Scientist: The site on this glutaredoxin domain-containing protein from Bacillales mixes greasy helical side chains with acidic groups and exposed loop backbone. How does a nanobody cover the nonpolar parts while satisfying the polar ones?

The target is: MEKEITLYTSAMCPVCSMVREFLTTMSLEYKEINVDLNPVALIKLVRKTRRLSVPQTNINEEWIFGFDPARMLEVLNSD

The starting binder is: QVQLQESGGGLVQPGGSLRLSCAASGFTRSSKSYSWVRQAPGEGREWVSYIYELVGFTYYADSVKGRFTIARDNVKNTLYLLMDSLKSDDTAVYYCARPREGATNLDSDDGYDVWGQGTQVTVSS

Modelled complex:
């Protein structure tokens, strides 16, 4: 089953770069939403997760906060 | 409980090399992430390098990329930072530390739940 991955980021976010590099290293495709220039996406993100901080990663409706490779791998390996 | 202890610091000339070691004790299977963090005199802490050992993922600050290598010896349960082409700007106390899961800032003390005592690296001509 293909996993749908969306990464929420902002400018000047070094940990966001770590998440990007991790996803790229694992050869995973993802959509990136930069919340600095998309206030509608930020509002929706806060409504969904109640958190303002980035990075936040959605993998098939599972939310991962910050840089958490253990949790990402757990979700990616679940069916 | 996890304890971390650094060693291998010292005085070196510009262009020189050093290998730092970080011995871990009380280690659990759930601790799979490690960082090196440095603090220069009068400065805040600066994250240097990261490893997630389960998949061999490494990541480096731009200031050290291509010069430093983070590695882990699973047999010795030891983390290393191999530093080449050292510059005076690399002078700092170097700490090994375990990042918290879900950290959003690796330059702050809050990004880590275990710290070593630090080892001094001095690069001077």
């Amino acid at each position: 089953m293909e996993k749908e991955i969306t990464l929420y980021t902002s400018a000047m976010c070094p940990v966001c770069s770590m998440v990007r590099e991790f996803l790229t290293t694992m050869s995973l495709e993802y959509k990136e939403i930069n919340v600095d220039l998309n206030p509608v996406a930020l509002i929706k993100l806060v409504r969904k997760t109640r958190r303002l901080s980035v990075p936040q990663t959605n993998i098939n409706e599972e939310w991962i906060f910050g840089f958490d490779p253990a949790r990402m791998l757990e979700v990616l390996n679940s069916d | 409980q996890v304890q971390l202890q650094e060693s291998g610091g010292g005085l070196v000339q510009p262009g020189g090399s050093l290998r730092l070691s970080c011995a871990a004790s009380g280690f659990t299977r759930s601790s799979k992430s490690y960082s090196w963090v440095r603090q220069a005199p009068g400065e805040g802490r600066e994250w240097v390098s990261y490893i997630y050992e389960l998949v061999g993922f490494t990541y480096y600050a731009d200031s050290v990329k291509g010069r430093f290598t983070i590695a882990r010896d699973n047999v010795k349960n030891t983390l290393y930072l191999l530093m080449d082409s050292l510059k005076s700007d690399d002078t700092a106390v170097y700490y090994c530390a375990r990042p918290r899961e879900g950290a959003t800032n690796l330059d702050s003390d809050d990004g880590y739940d275990v710290w070593g005592q630090g080892t001094q690296v001095t690069v001077s001509s």

Colleague: All structures and outcomes here are computed rather than measured, and rest on a model's predictions of the interface. Numbering is sequential along each chain, with no antibody scheme. Initially, the binder's CDR2 lies against the target's helices, while CDR3 forms backbone hydrogen bonds with target Phe67.

Scientist: In CDR2, Val55 grazes target Phe22, Met26 and Leu73, and Tyr59 rests on target Ser17, Met18 and Glu21. What do V55I and Y59G do?

Colleague: The candidate ranks lower than the start, which remains the baseline. Binder Ile55 settles against target Phe22, and some contacts shift elsewhere, but Gly59 has no lasting partner. Losing the ring probably costs more than the extra methyl returns.

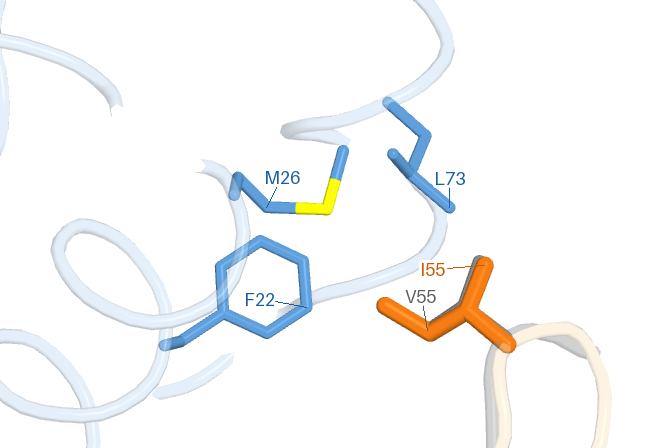
Binder mutation V55I beside target Phe22, Met26 and Leu73, with the old side chain gray, the new one orange and target residues blue. Only one of the repeated predictions is pictured each time, with dashes for its possible hydrogen bonds; a bond that most other predictions lack is treated as absent in the text.

Scientist: And A103I with T104Y in CDR3? Ala103 pairs its backbone with target Phe67, while Thr104 only skims target Val15, Ser53, Val54, Pro55 and Gly66.

Colleague: The predicted effect is positive, and both mutations enter the baseline. Ile103 keeps the backbone bond. Tyr104 lies across target Ser53, Val54, Pro55, Phe65 and Gly66, and hydrogen bonds to the Gly66 backbone. Binder Phe57 also reaches target Met18. The tyrosine plausibly fills space that threonine cannot, though the mutations share the credit.

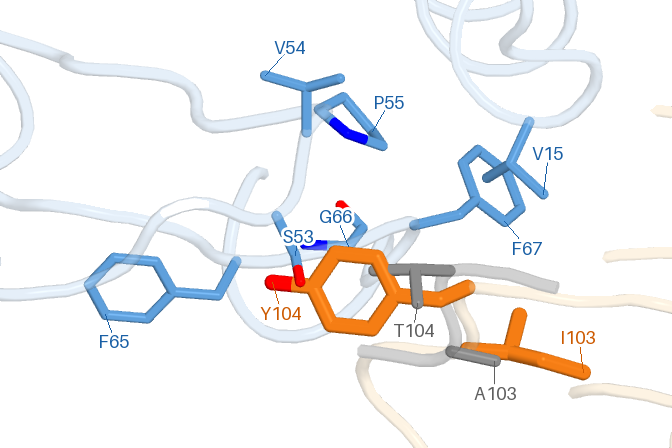
T104Y and A103I with target Ser53, Val54, Pro55, Phe65, Gly66 and Phe67.

Scientist: Binder Tyr59 now touches target Met18 and Glu21, and binder Gly102 bonds to the backbone of target Phe67. How do Y59Q and G102K fare?

Colleague: They score below the baseline. Gln59 retains only target Glu21. Lys102 meets target Asp68 but loses the backbone bond, and binder Tyr104 leaves target Ser53, Val54 and Pro55. A side chain at 102 may displace the loop, even with an opposite charge nearby.

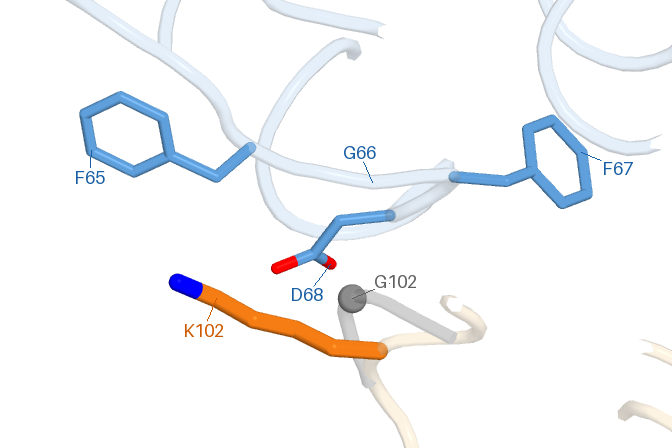
G102K beside target Phe65, Gly66, Phe67 and Asp68.

Scientist: What about Y52A and F57K in CDR2? Tyr52 covers target Pro69, Ala70 and Leu73, and Phe57 covers target Met18, Glu21, Phe22, Thr25 and Phe67.

Colleague: The pair is predicted to be severely damaging. No reliable binding arrangement emerges, so new contacts cannot be read. Removing both rings presumably strips away much of the binder's nonpolar contact surface.

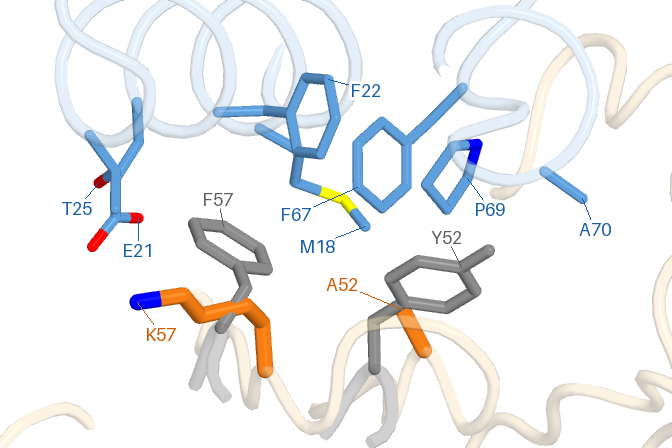
F57K and Y52A with target Met18, Glu21, Phe22, Thr25, Phe67, Pro69 and Ala70.

Scientist: Suppose F57V accompanies Y104V, changing the binder rings that sit near target Phe22 and Pro55, respectively.

Colleague: That is predicted to impair binding. Val57 holds only target Thr25, and Val104 merely brushes the target's loops. Binder Tyr59 gains a hydrogen bond to the backbone of target Met18 and a contact with target Phe67, but valine seems too short to replace these rings.

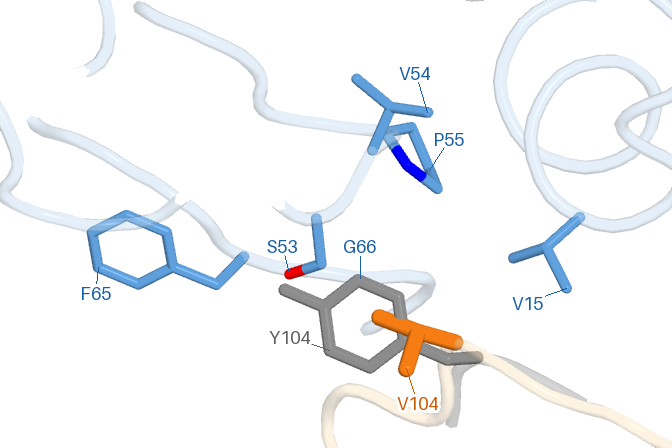
Y104V among target Val15, Ser53, Val54, Pro55, Phe65 and Gly66.

Scientist: Tyr50 in CDR2 presses against target Met18 and Phe67, while binder Tyr104 spans the target's loops. What follows from Y50W and Y104R?

Colleague: The candidate ranks far lower and cannot be placed on the target with confidence. Tryptophan may crowd its site, or arginine may be costly to bury, but the two effects cannot be separated.

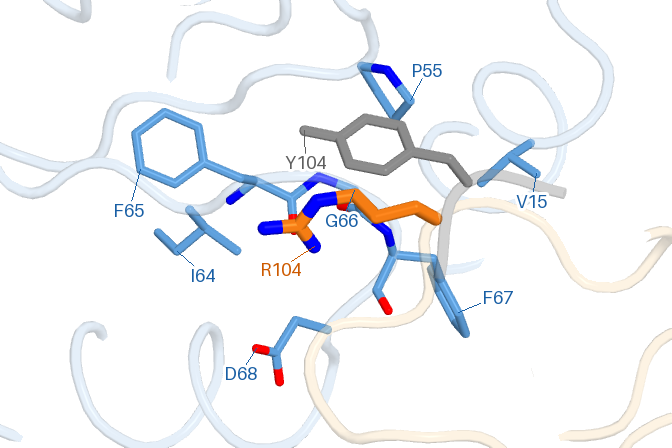
Y104R, overlaid on the baseline pose, near target Val15, Pro55, Phe65, Gly66, Phe67 and Asp68.

Scientist: Take I103V with Y104A. Binder Ile103 bonds through its backbone to target Phe67, and binder Tyr104 bonds to target Gly66 while covering the surrounding loops.

Colleague: Here the predicted effect is negative. Val103 preserves the backbone bond, but Ala104 only grazes target Val15, and binder Phe57 loses target Met18. The space vacated by the tyrosine is the likelier cause.

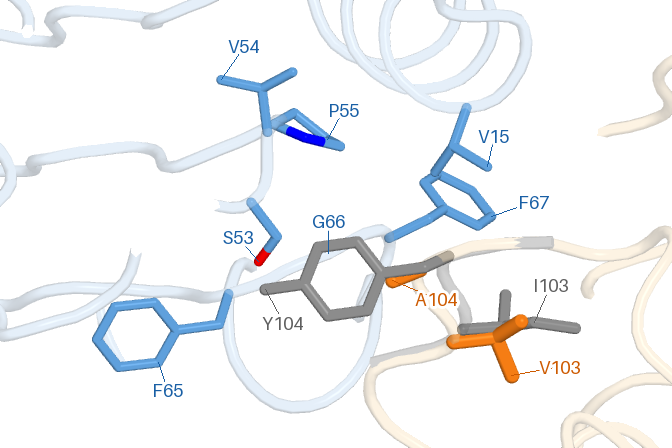
Y104A and I103V with target Val15, Ser53, Pro55, Gly66 and Phe67.

Scientist: What of F57Y and G102N? Binder Phe57 lies along the target helix bearing Met18 and Phe22, and binder Gly102 pairs with target Phe67.

Colleague: Together they score below the baseline. Tyr57 hydrogen bonds to the backbone of target Met18 but gives up Thr25. Asn102 bonds to the backbone of target Phe65 instead of Phe67, and binder Tyr104 again leaves target Ser53, Val54 and Pro55. The resemblance to G102K suggests that replacing glycine disturbs the loop.

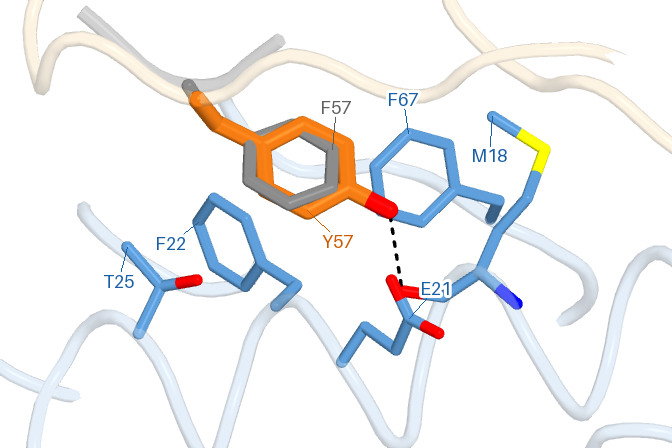
F57Y against target Met18, Glu21, Phe22, Thr25 and Phe67.

Scientist: And I103V with Y104E, at the binder positions that pair with target Phe67 and cover the loops around target Ser53 and Gly66?

Colleague: They are predicted to be tolerated, ranking about level, so the baseline stays. Val103 keeps its backbone bond, and Glu104 hydrogen bonds to target Ser53. Only position 104 distinguishes this from the alanine candidate, so a polar bond may make up for lost ring contact.

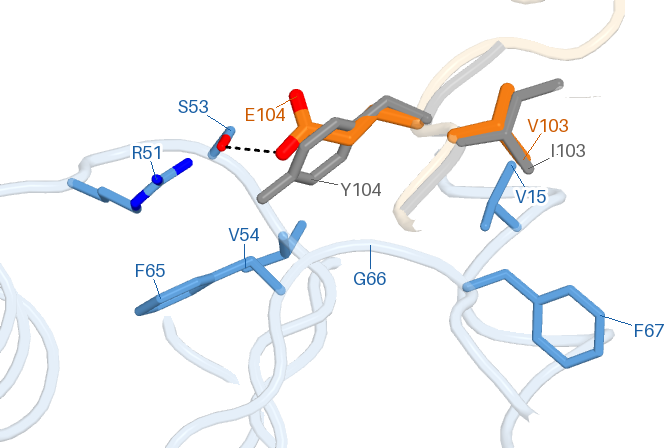
Y104E and I103V near target Arg51, Ser53, Val54, Gly66 and Phe67.

Scientist: Binder Tyr50 and Phe57 both lean on target Met18 and Phe67. What happens with Y50D and F57S?

Colleague: The predicted effect is strongly negative, with no dependable pose to inspect. Small polar side chains probably cover this greasy patch poorly, and burying aspartate would mean stripping water from a charge.

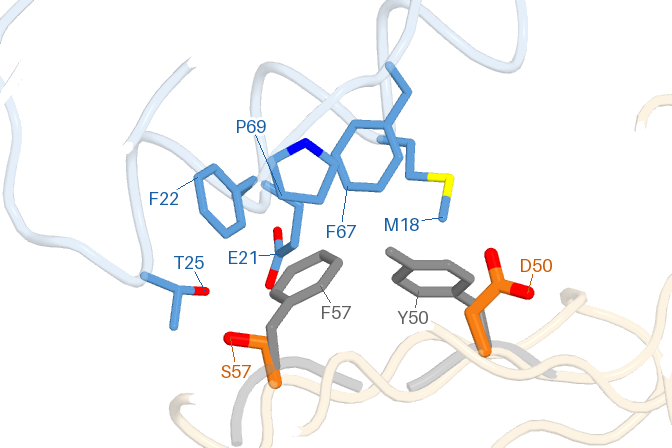
F57S and Y50D, overlaid on the baseline pose, with target Met18, Glu21, Phe22, Thr25 and Phe67.

Scientist: Consider Y59I and N105V. Binder Tyr59 contacts target Met18 and Glu21, and Asn105 in CDR3 just reaches target Val15.

Colleague: This candidate ranks lower. Both new residues keep those partners, so their own contacts do not explain it. Elsewhere, binder Phe57 loses target Met18 and binder Gly102 loses its bond to target Phe67, which may reflect a shift in seating.

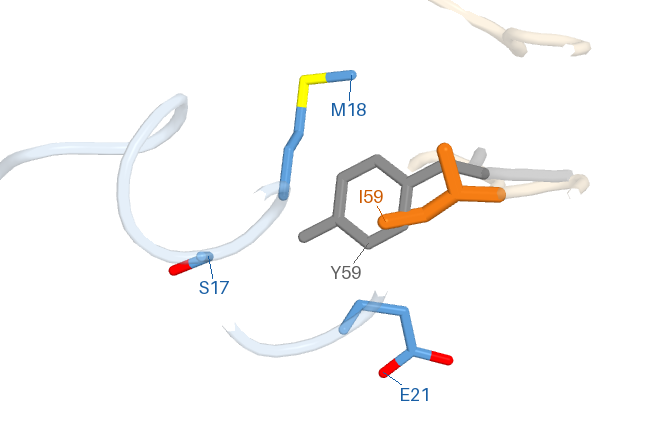
Y59I beside target Ser17, Met18 and Glu21.

Scientist: How about Y52F with I103V? Binder Tyr52 sits on target Pro69, Ala70 and Leu73, and binder Ile103 pairs with target Phe67.

Colleague: The combination is predicted to improve binding and becomes the baseline. Phe52 keeps those partners and adds target Phe22, while Val103 retains the backbone bond. Binder Asn105 gains target Pro14, though binder Phe57 loses target Met18. Dropping the hydroxyl may suit this nonpolar patch, but neither mutation appears alone.

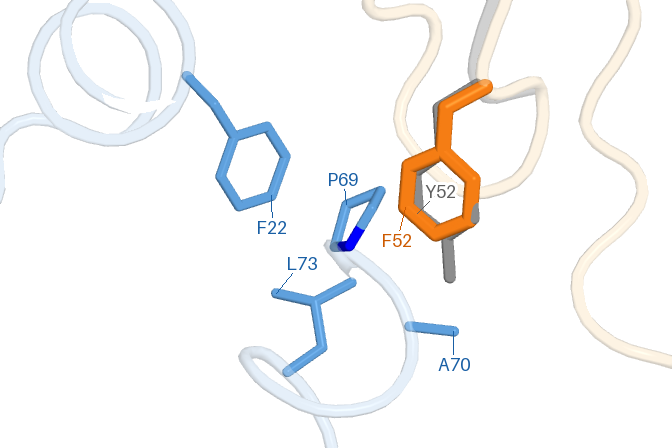
Y52F with target Phe22, Pro69, Ala70 and Leu73.

Scientist: Tyr34 in CDR1 has no stable target contact, and Glu101 in CDR3 sits near the like charge of target Asp68. What do Y34F and E101P give?

Colleague: The predicted effect is neutral, and neither is kept. Phe34 still has no steady partner, and Pro101 lightly touches target Phe67 and Asp68. Perhaps the repulsion is weak, or proline brings an offsetting cost.

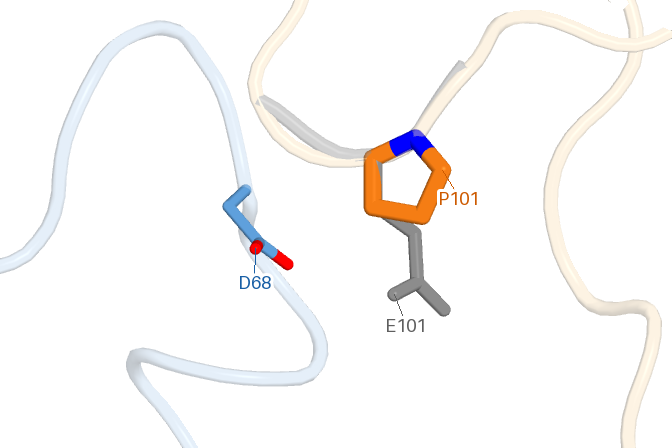
E101P beside target Asp68.

Scientist: And if E101P, again replacing the acid near target Asp68, comes with N105D, where binder Asn105 rests on target Pro14?

Colleague: It scores about even with the baseline, which stands. Asp105 keeps target Pro14, probably because it matches asparagine in shape, and Pro101 again makes only glancing contact.

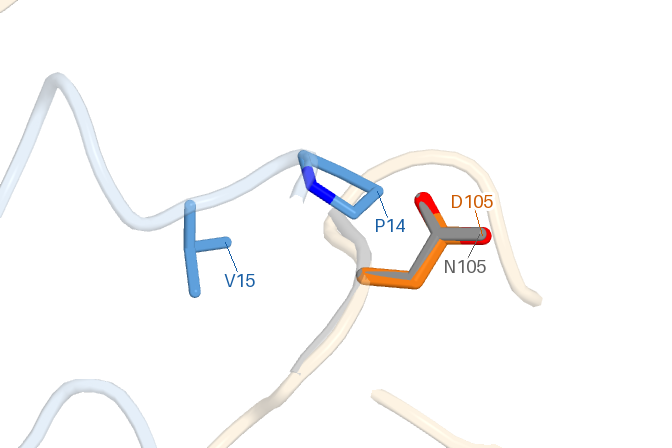
N105D next to target Pro14 and Val15.

Scientist: What about R29I in CDR1 and E53V in CDR2? Neither binder residue, Arg29 or Glu53, consistently touches the target.

Colleague: The pair is predicted to be tolerated, with essentially no change, and is not carried forward. Neither replacement engages the target, which likely explains the indifference.

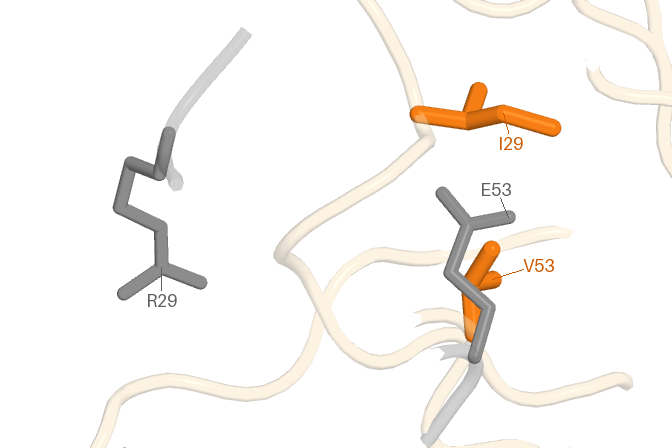
R29I and E53V, with the old binder overlaid on the new pose and no target residue close enough to draw.

Scientist: Binder Gly102 still pairs with target Phe67, and binder Tyr104 covers target Ser53, Val54, Pro55, Phe65 and Gly66. How do G102N and Y104P compare?

Colleague: They are predicted to be damaging. Asn102 only skims target Asp68, and Pro104 scarcely reaches target Val15, Gly66 and Phe67. Binder positions 102 and 103 both lose their backbone bonds. Trading away flexible glycine while adding rigid proline probably distorts the loop.

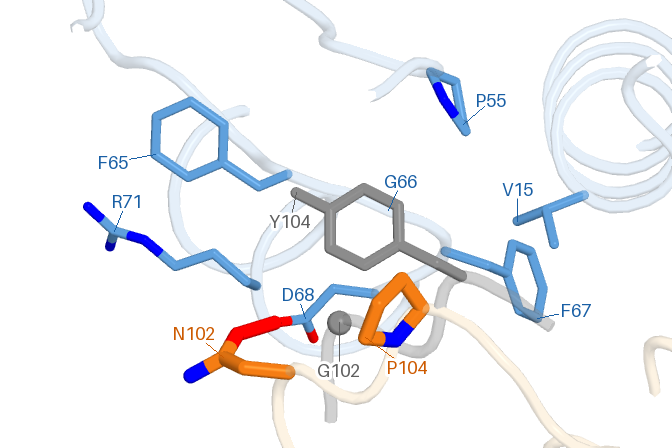
Y104P and G102N with target Val15, Pro55, Phe65, Gly66, Phe67 and Asp68.

Scientist: Which design ranks highest overall?

Colleague: The one carrying Y52F, A103V and T104Y relative to the start. It scores above the starting binder, and its predicted interface is moderately confident.

Its sequence is: QVQLQESGGGLVQPGGSLRLSCAASGFTRSSKSYSWVRQAPGEGREWVSYIFELVGFTYYADSVKGRFTIARDNVKNTLYLLMDSLKSDDTAVYYCARPREGVYNLDSDDGYDVWGQGTQVTVSS

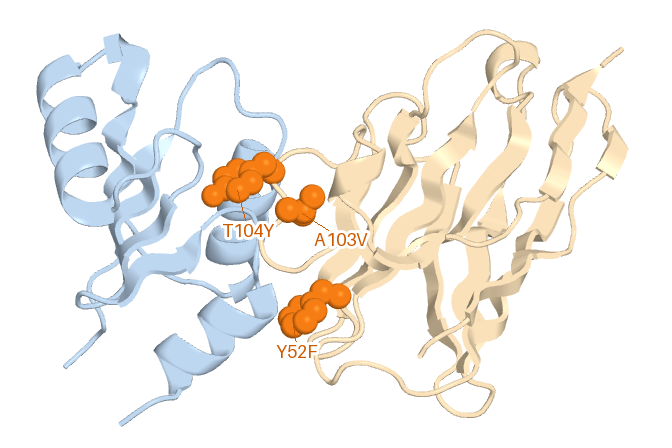
The whole final complex, with the target pale blue, the binder pale orange and side chains that differ from the start as orange spheres.

Scientist: So what does this target want from a binder?

Colleague: The predictions favor an aromatic CDR2 face, with Tyr50, Phe52, Phe57 and Tyr59 covering the surface around target Met18, Phe22, Phe67 and Leu73. In CDR3, they favor Gly102 and valine or isoleucine at 103, both pairing their backbone with target Phe67. Binder position 104 suits a side chain that engages the target's loops, either tyrosine for broad contact or, apparently, glutamate for a hydrogen bond.

Because the mutations come in pairs, individual roles remain inferences. The changes at binder positions 29, 34, 53 and 101 make little predicted difference. The predictions disfavor replacing Gly102, putting alanine, valine or proline at 104, and especially combining Trp50 with Arg104 or trading pairs of CDR2 rings for small or charged side chains.